Designing a minibinder for a DUF3800 domain-containing protein

The target is a DUF3800 domain-containing protein from the unclassified Parcubacteria group.

Target sequence: MIMQKLYCYVDESGQDSGSNHFVVVAVVNKDDQEELRKKIIEIENIVGAKKKWHKLRHTNRMAYLDLVLQKKVVSGEVFCAYYKKPIPYFFALVQATEKAIRQSAKEAYAVNIYVDGINKKEAKFLTNALRMSGISLPLVKSRRDESEPLIRLADMWAGCMRSALLKQKDARSIILRAKKEKYLIDMTS

Starting binder sequence: MDIVEFLEKFTQNTLEALLKTALELAKSKKEKKKIIKVFLKQLSKSKKWSKKDVVEIIKSAMQ

All structures and binding outcomes here are computed, and none has been tested by experiment.

Problem: The starting binder is the first baseline, the design to beat. What is the expected outcome of the binder substitutions Asp2Thr/Thr21Ile?

Solution: Binding is likely impaired, so the baseline stays. Asp2, in the binder's opening loop, makes a backbone hydrogen bond to target Gln95, and Thr21 in helix 2 rests against target Phe125. The variant cannot be placed reliably on the target, and neither substitution can be singled out.

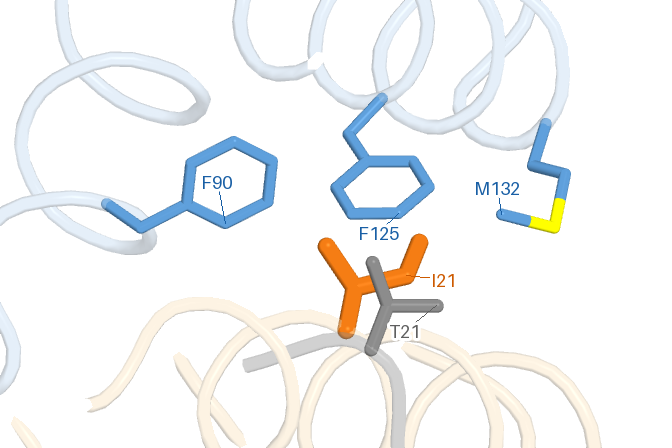
Thr21Ile with target Phe90, Phe125 and Met132; close-ups show old side chains in gray, new ones in orange and target residues in blue. Only one of the repeated predictions is pictured each time, with dashes for its possible hydrogen bonds; the text goes by what most predictions agree on, which may be fewer bonds.

Problem: Is Leu7Lys/Phe10Tyr expected to increase affinity?

Solution: No, a decrease is expected, and the baseline is kept. Leu7 in helix 1 touches target Phe91, while Phe10 in the following loop meets target Met132 and Ser133. The variant finds no convincing binding position. A charge and a hydroxyl may be costly to bury in these largely nonpolar spots.

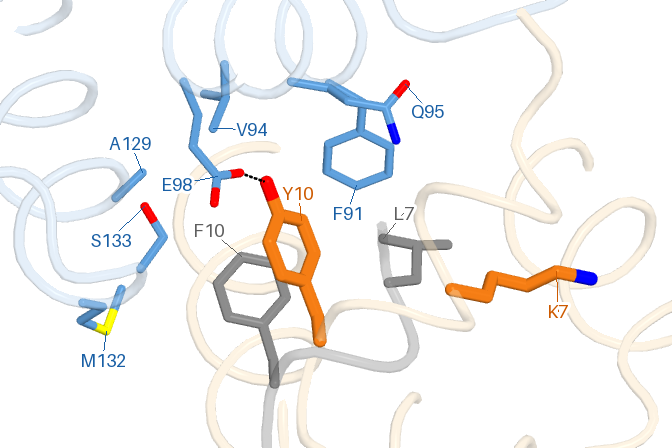
Leu7Lys/Phe10Tyr with target Phe91, Val94, Gln95, Glu98, Ala129, Met132 and Ser133.

Problem: Could you tell me whether Phe39Ala improves affinity?

Solution: No, predicted affinity is steady, and Phe39 stays. Its ring, in helix 3, lies against target Phe91, whereas alanine makes no lasting contact. This aromatic pairing appears dispensable, perhaps because other binder residues also cover Phe91.

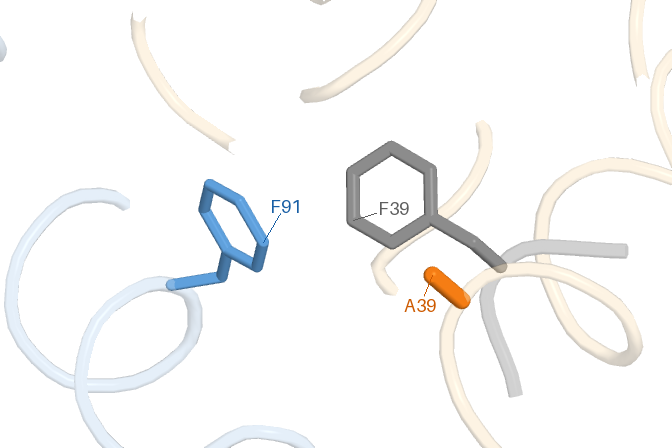
Phe39Ala with target Phe91.

Problem: Does Phe6Gln/Leu25Asp weaken or strengthen the association?

Solution: It is predicted to weaken it and is set aside. Phe6 in helix 1 covers target Val94 and Gln95. Leu25 in helix 2 nestles among target Phe90, Lys121, Glu122 and Phe125. The variant's placement is uncertain. Both substitutions remove hydrophobic surface, and aspartate could also repel Glu122.

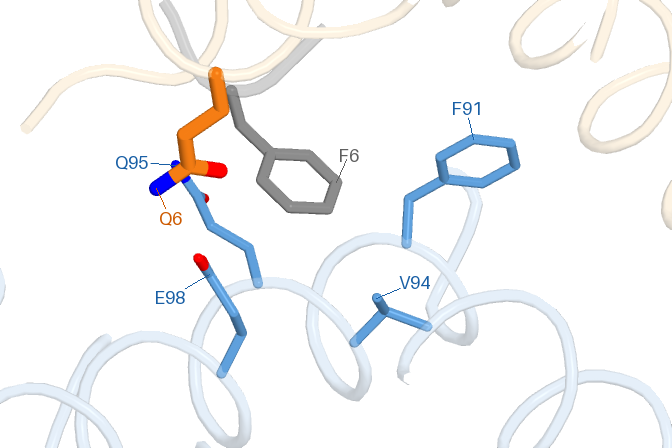
Phe6Gln, with the variant laid onto the earlier design's pose, beside target Phe91, Val94, Gln95 and Glu98.

Problem: Would Phe6Lys/Ala22Phe be preferred over the baseline?

Solution: No, the baseline is predicted to bind better and remains. Phe6 again gives up its ring beside target Val94 and Gln95, while Ala22 in helix 2, which only grazes target Phe91 and Phe125, becomes much larger. No dependable complex emerges. Lost packing at position 6 or crowding at 22 could be responsible.

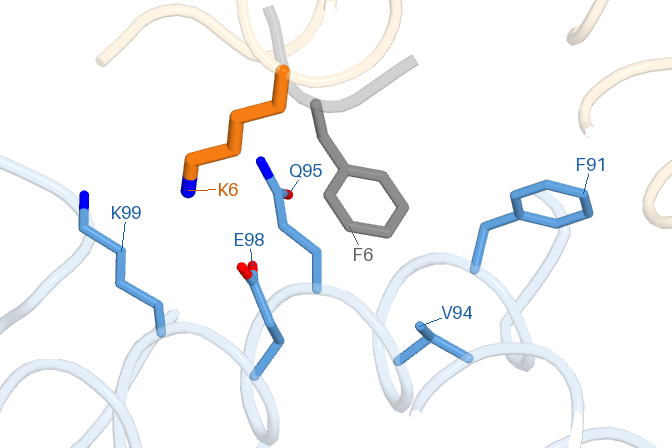
Phe6Lys, with the variant laid onto the earlier design's pose, beside target Phe91, Val94, Gln95, Glu98 and Lys99.

Problem: Does Leu7Ser/Leu25His represent an improvement in binding?

Solution: No, a regression is predicted, and both leucines stay. They normally meet the target's aromatic rings, Leu7 at Phe91 and Leu25 at Phe90 and Phe125. The variant has no well-defined binding position. Small serine and polar histidine may be poor replacements for that nonpolar packing.

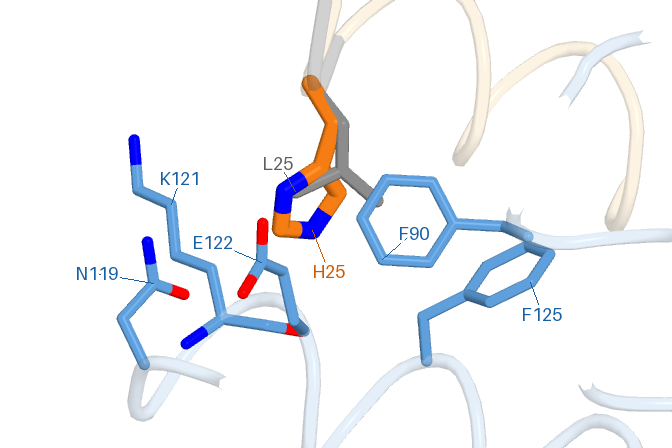
Leu25His, with the variant laid onto the earlier design's pose, beside target Phe90, Asn119, Lys121, Glu122 and Phe125.

Problem: What is the expected outcome of Leu7Glu/Phe10Tyr?

Solution: Binding is likely impaired, leaving the baseline unchanged. The original contacts, Leu7 with target Phe91 and Phe10 with target Met132 and Ser133, give way to an uncertain placement. Either charge at position 7 has now fared poorly, but both came with Tyr10, which could itself be the cause.

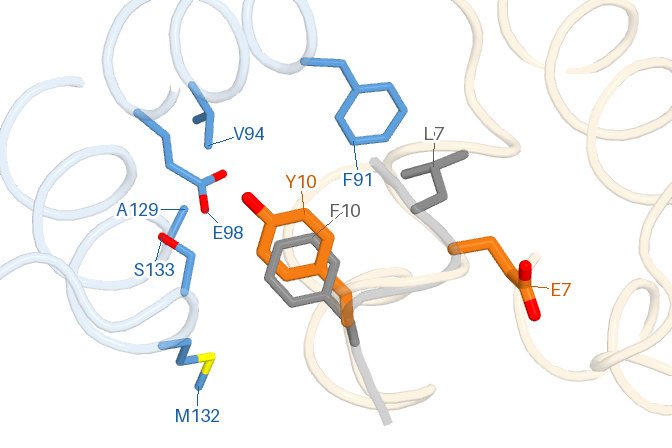
Leu7Glu/Phe10Tyr with target Phe91, Val94, Glu98, Ala129, Met132 and Ser133.

Problem: Is Val38Gln expected to increase affinity?

Solution: Yes, a large increase is expected, and this design becomes the baseline. Val38 in helix 3 sits against the target loop of Pro86, Ile87 and Pro88. Glutamine keeps those contacts and adds a hydrogen bond to the Ile87 backbone, which valine's side chain cannot make. Its reach and polar tip probably suit this loop. Other contacts shift too: binder Phe39 reaches Pro88 as Ile35 leaves it, and binder Ile3 trades target Gln95 for Ala92.

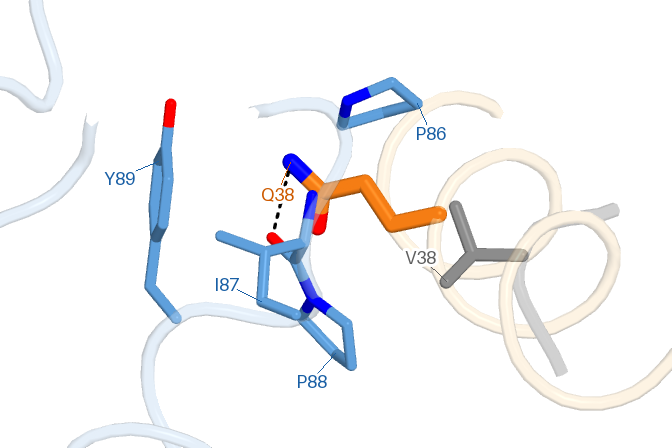
Val38Gln with target Pro86, Ile87, Pro88 and Tyr89.

Problem: Could you tell me whether Gln42Trp improves affinity?

Solution: No, predicted affinity drops sharply, so Gln42 stays. One turn along helix 3 from Gln38, it hydrogen-bonds to the backbone of target Pro86 and touches Ile87. With tryptophan, the binder has no reliable placement. The bulky ring probably cannot reproduce that bond and may crowd the loop.

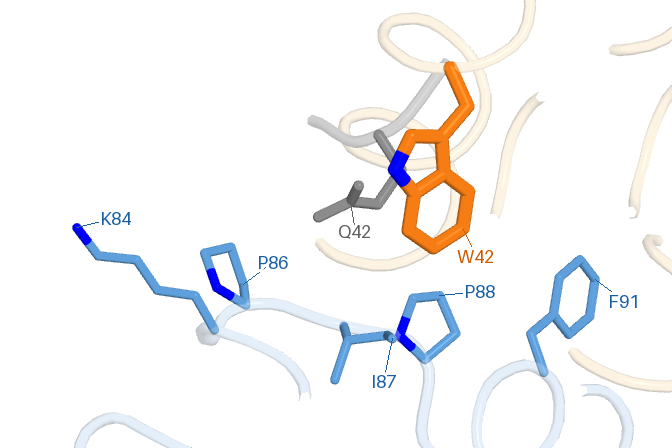
Gln42Trp with target Lys84, Pro86, Ile87, Pro88 and Phe91.

Problem: Does Thr14Lys weaken or strengthen the association?

Solution: It is predicted to strengthen it, and Lys14 joins the baseline. Both residues, in helix 2, touch target Met132, and binder Ala22 now settles against target Phe91 and Phe125. Lysine gains no salt bridge, so its own contacts do not explain the result. Its greater preference for helices may help.

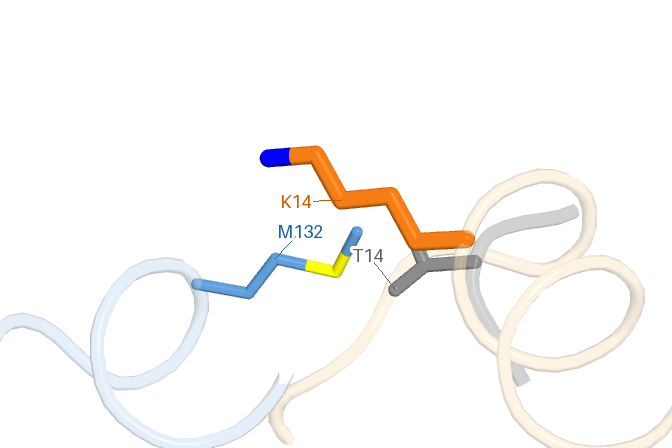
Thr14Lys with target Met132.

Problem: Would Thr21Asn/Ala22Gly be preferred over the baseline?

Solution: Yes, it is predicted to bind better, and both substitutions carry forward. Asn21 keeps threonine's contact with target Phe125, while Gly22 only brushes the Phe91 and Phe125 rings that alanine met. Binder Ile3 gains target Tyr83, Pro88 and Gln95, although both it and Leu7 lose Phe91. Removing a methyl group may let the binder reseat, but neither substitution is tested alone.

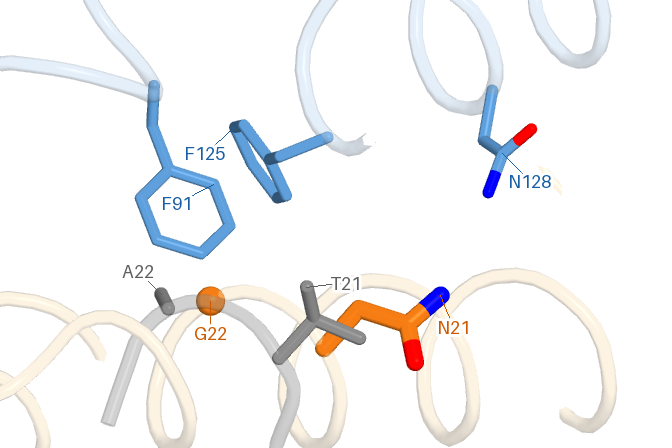
Thr21Asn/Ala22Gly with target Phe91, Phe125 and Asn128.

Problem: Does Met1Lys represent an improvement in binding?

Solution: No, a regression is predicted, and Met1 stays. At the binder's tip, it forms a backbone-to-backbone hydrogen bond with Tyr82 in a target strand and rests against target Tyr83, Lys99 and Thr188. Lysine holds none of these contacts, and binder Asp2 loses its bond to target Gln95. Methionine's nonpolar side chain seems to anchor this end.

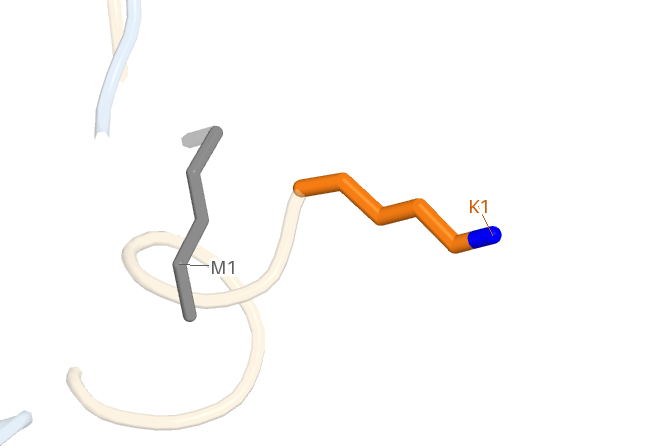
Met1Lys, with the old binder laid onto the new pose and no target residue close enough to draw.

Problem: What is the expected outcome of Met1Ser?

Solution: Binding is likely impaired, so the baseline holds. Serine also loses methionine's bond to target Tyr82 and its packing with Tyr83, Lys99 and Thr188. Since serine is uncharged, missing hydrophobic packing explains both position 1 results better than charge repulsion does.

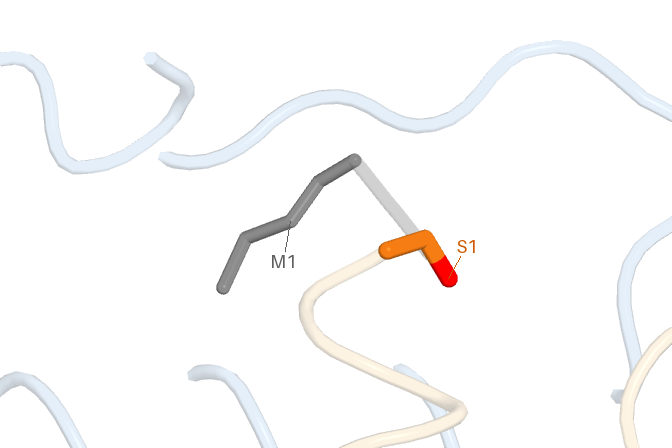
Met1Ser, with the old binder laid onto the new pose and no target residue close enough to draw.

Problem: Is Ile3Val/Gly22Ile expected to increase affinity?

Solution: No, a decrease is expected, and the pair is dropped. In helix 1, Val3 keeps isoleucine's contacts with target Tyr83, Pro88 and Ala92 but exchanges Gln95 for Ile87. Ile22 presses against target Phe91 and Phe125, which glycine only brushed, and binder Phe6 and Leu7 also reach Phe91. The added contacts do not explain the decline. Bulk at 22 may hinder seating, or valine may fill its site less well.

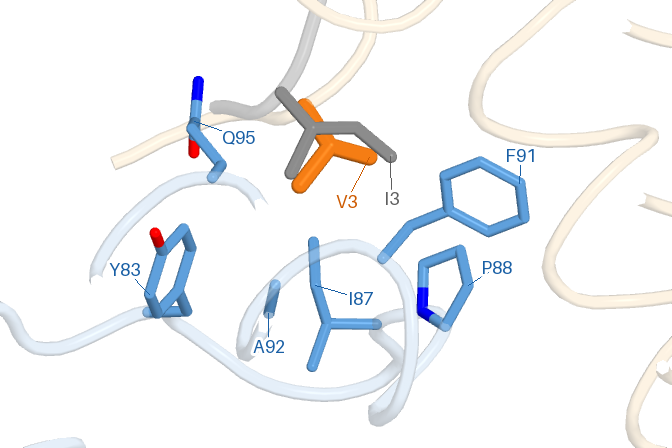
Ile3Val with target Tyr83, Ile87, Pro88, Phe91, Ala92 and Gln95.

Problem: Could you tell me whether Glu24Gln improves affinity?

Solution: No, predicted affinity is steady, and Glu24 is retained. This helix 2 residue makes a backbone hydrogen bond to target Lys121, which glutamine only grazes. Neither the bond nor the negative charge seems to contribute much.

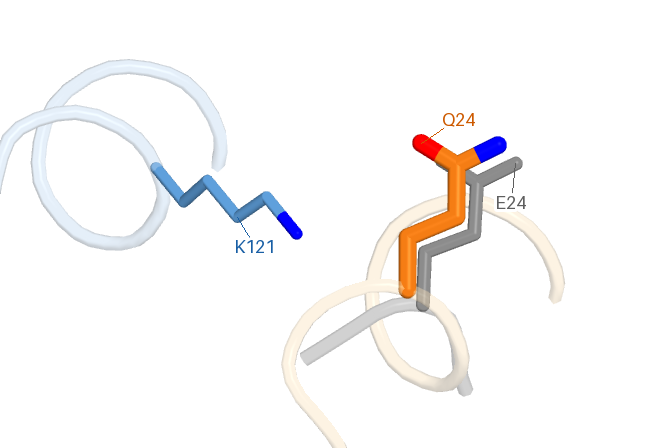
Glu24Gln with target Lys121.

Problem: Does Ile3Leu/Leu7Phe weaken or strengthen the association?

Solution: It is predicted to strengthen it and becomes the baseline. Leu3 keeps target Pro88 and Gln95 while trading Tyr83 and Ala92 for Ile87 and Phe91. Phe7 reaches target Phe91, with which Leu7 had no lasting contact. Binder Met1 regains target Ala81, and Phe39 leaves Phe91. Closer hydrophobic coverage of Phe91 by helix 1 is a plausible reason, though the credit cannot be divided.

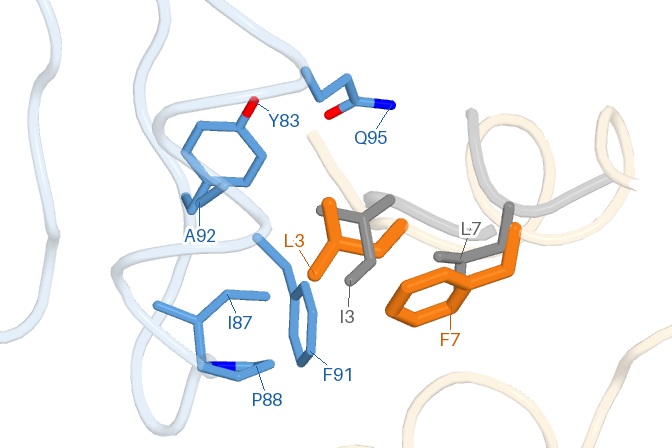
Ile3Leu/Leu7Phe with target Tyr83, Ile87, Pro88, Phe91, Ala92 and Gln95.

Problem: Would Lys51Glu be preferred over the baseline?

Solution: No, neither is predicted to bind better, so Lys51 stays. Neither residue at this helix 4 position keeps contact with the target, which probably explains why reversing the charge matters so little.

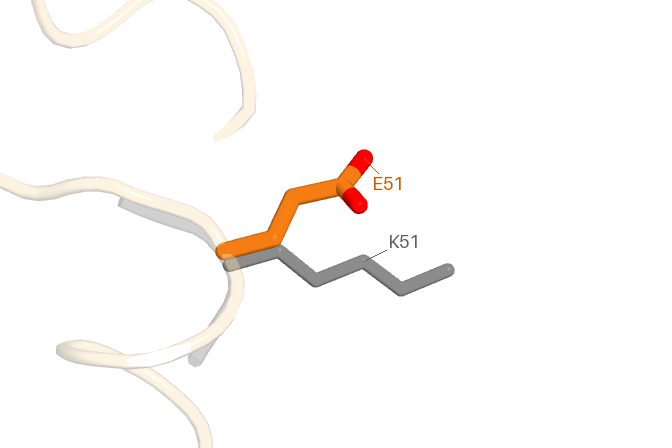
Lys51Glu, with no target residue close enough to draw.

The best design carries Ile3Leu/Leu7Phe/Thr14Lys/Thr21Asn/Ala22Gly/Val38Gln. It is predicted to bind far better than the starting binder, with a confidently modelled interface.

Final binder sequence: MDLVEFFEKFTQNKLEALLKNGLELAKSKKEKKKIIKQFLKQLSKSKKWSKKDVVEIIKSAMQ

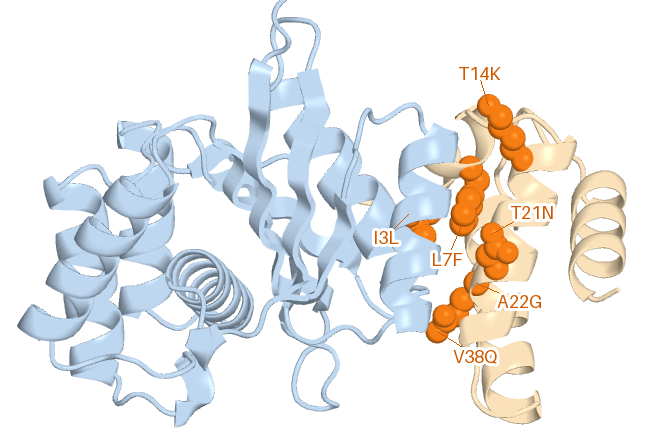
The final complex, with the target in pale blue, the binder in pale orange and side chains that differ from the start as orange spheres.

The predictions favor hydrophobic coverage of the target's helical face. Binder Leu3, Phe7, Leu18 and Leu19 surround target Phe91, Phe6 covers Val94, Phe10 meets Met132, and Leu25 lies against Phe90 and Phe125. Polar or charged replacements at 6, 7, 10 and 25 fare poorly, although all were tested in pairs. Binder Lys9 adds a salt bridge to target Glu98, but that position was never varied.

At the edges, the predictions favor methionine at binder position 1, against the target strand around Tyr82, and glutamines at 38 and 42, against the Pro86 to Pro88 loop. Their side-chain hydrogen bonds do not persist in the final model, so fit may matter as much as bonding. Lysine is preferred to threonine at 14, and asparagine with glycine suits 21 and 22, while 24, 39 and 51 tolerate the changes tried. The models argue against lysine or serine at 1, tryptophan at 42 and, less certainly, large side chains at 22.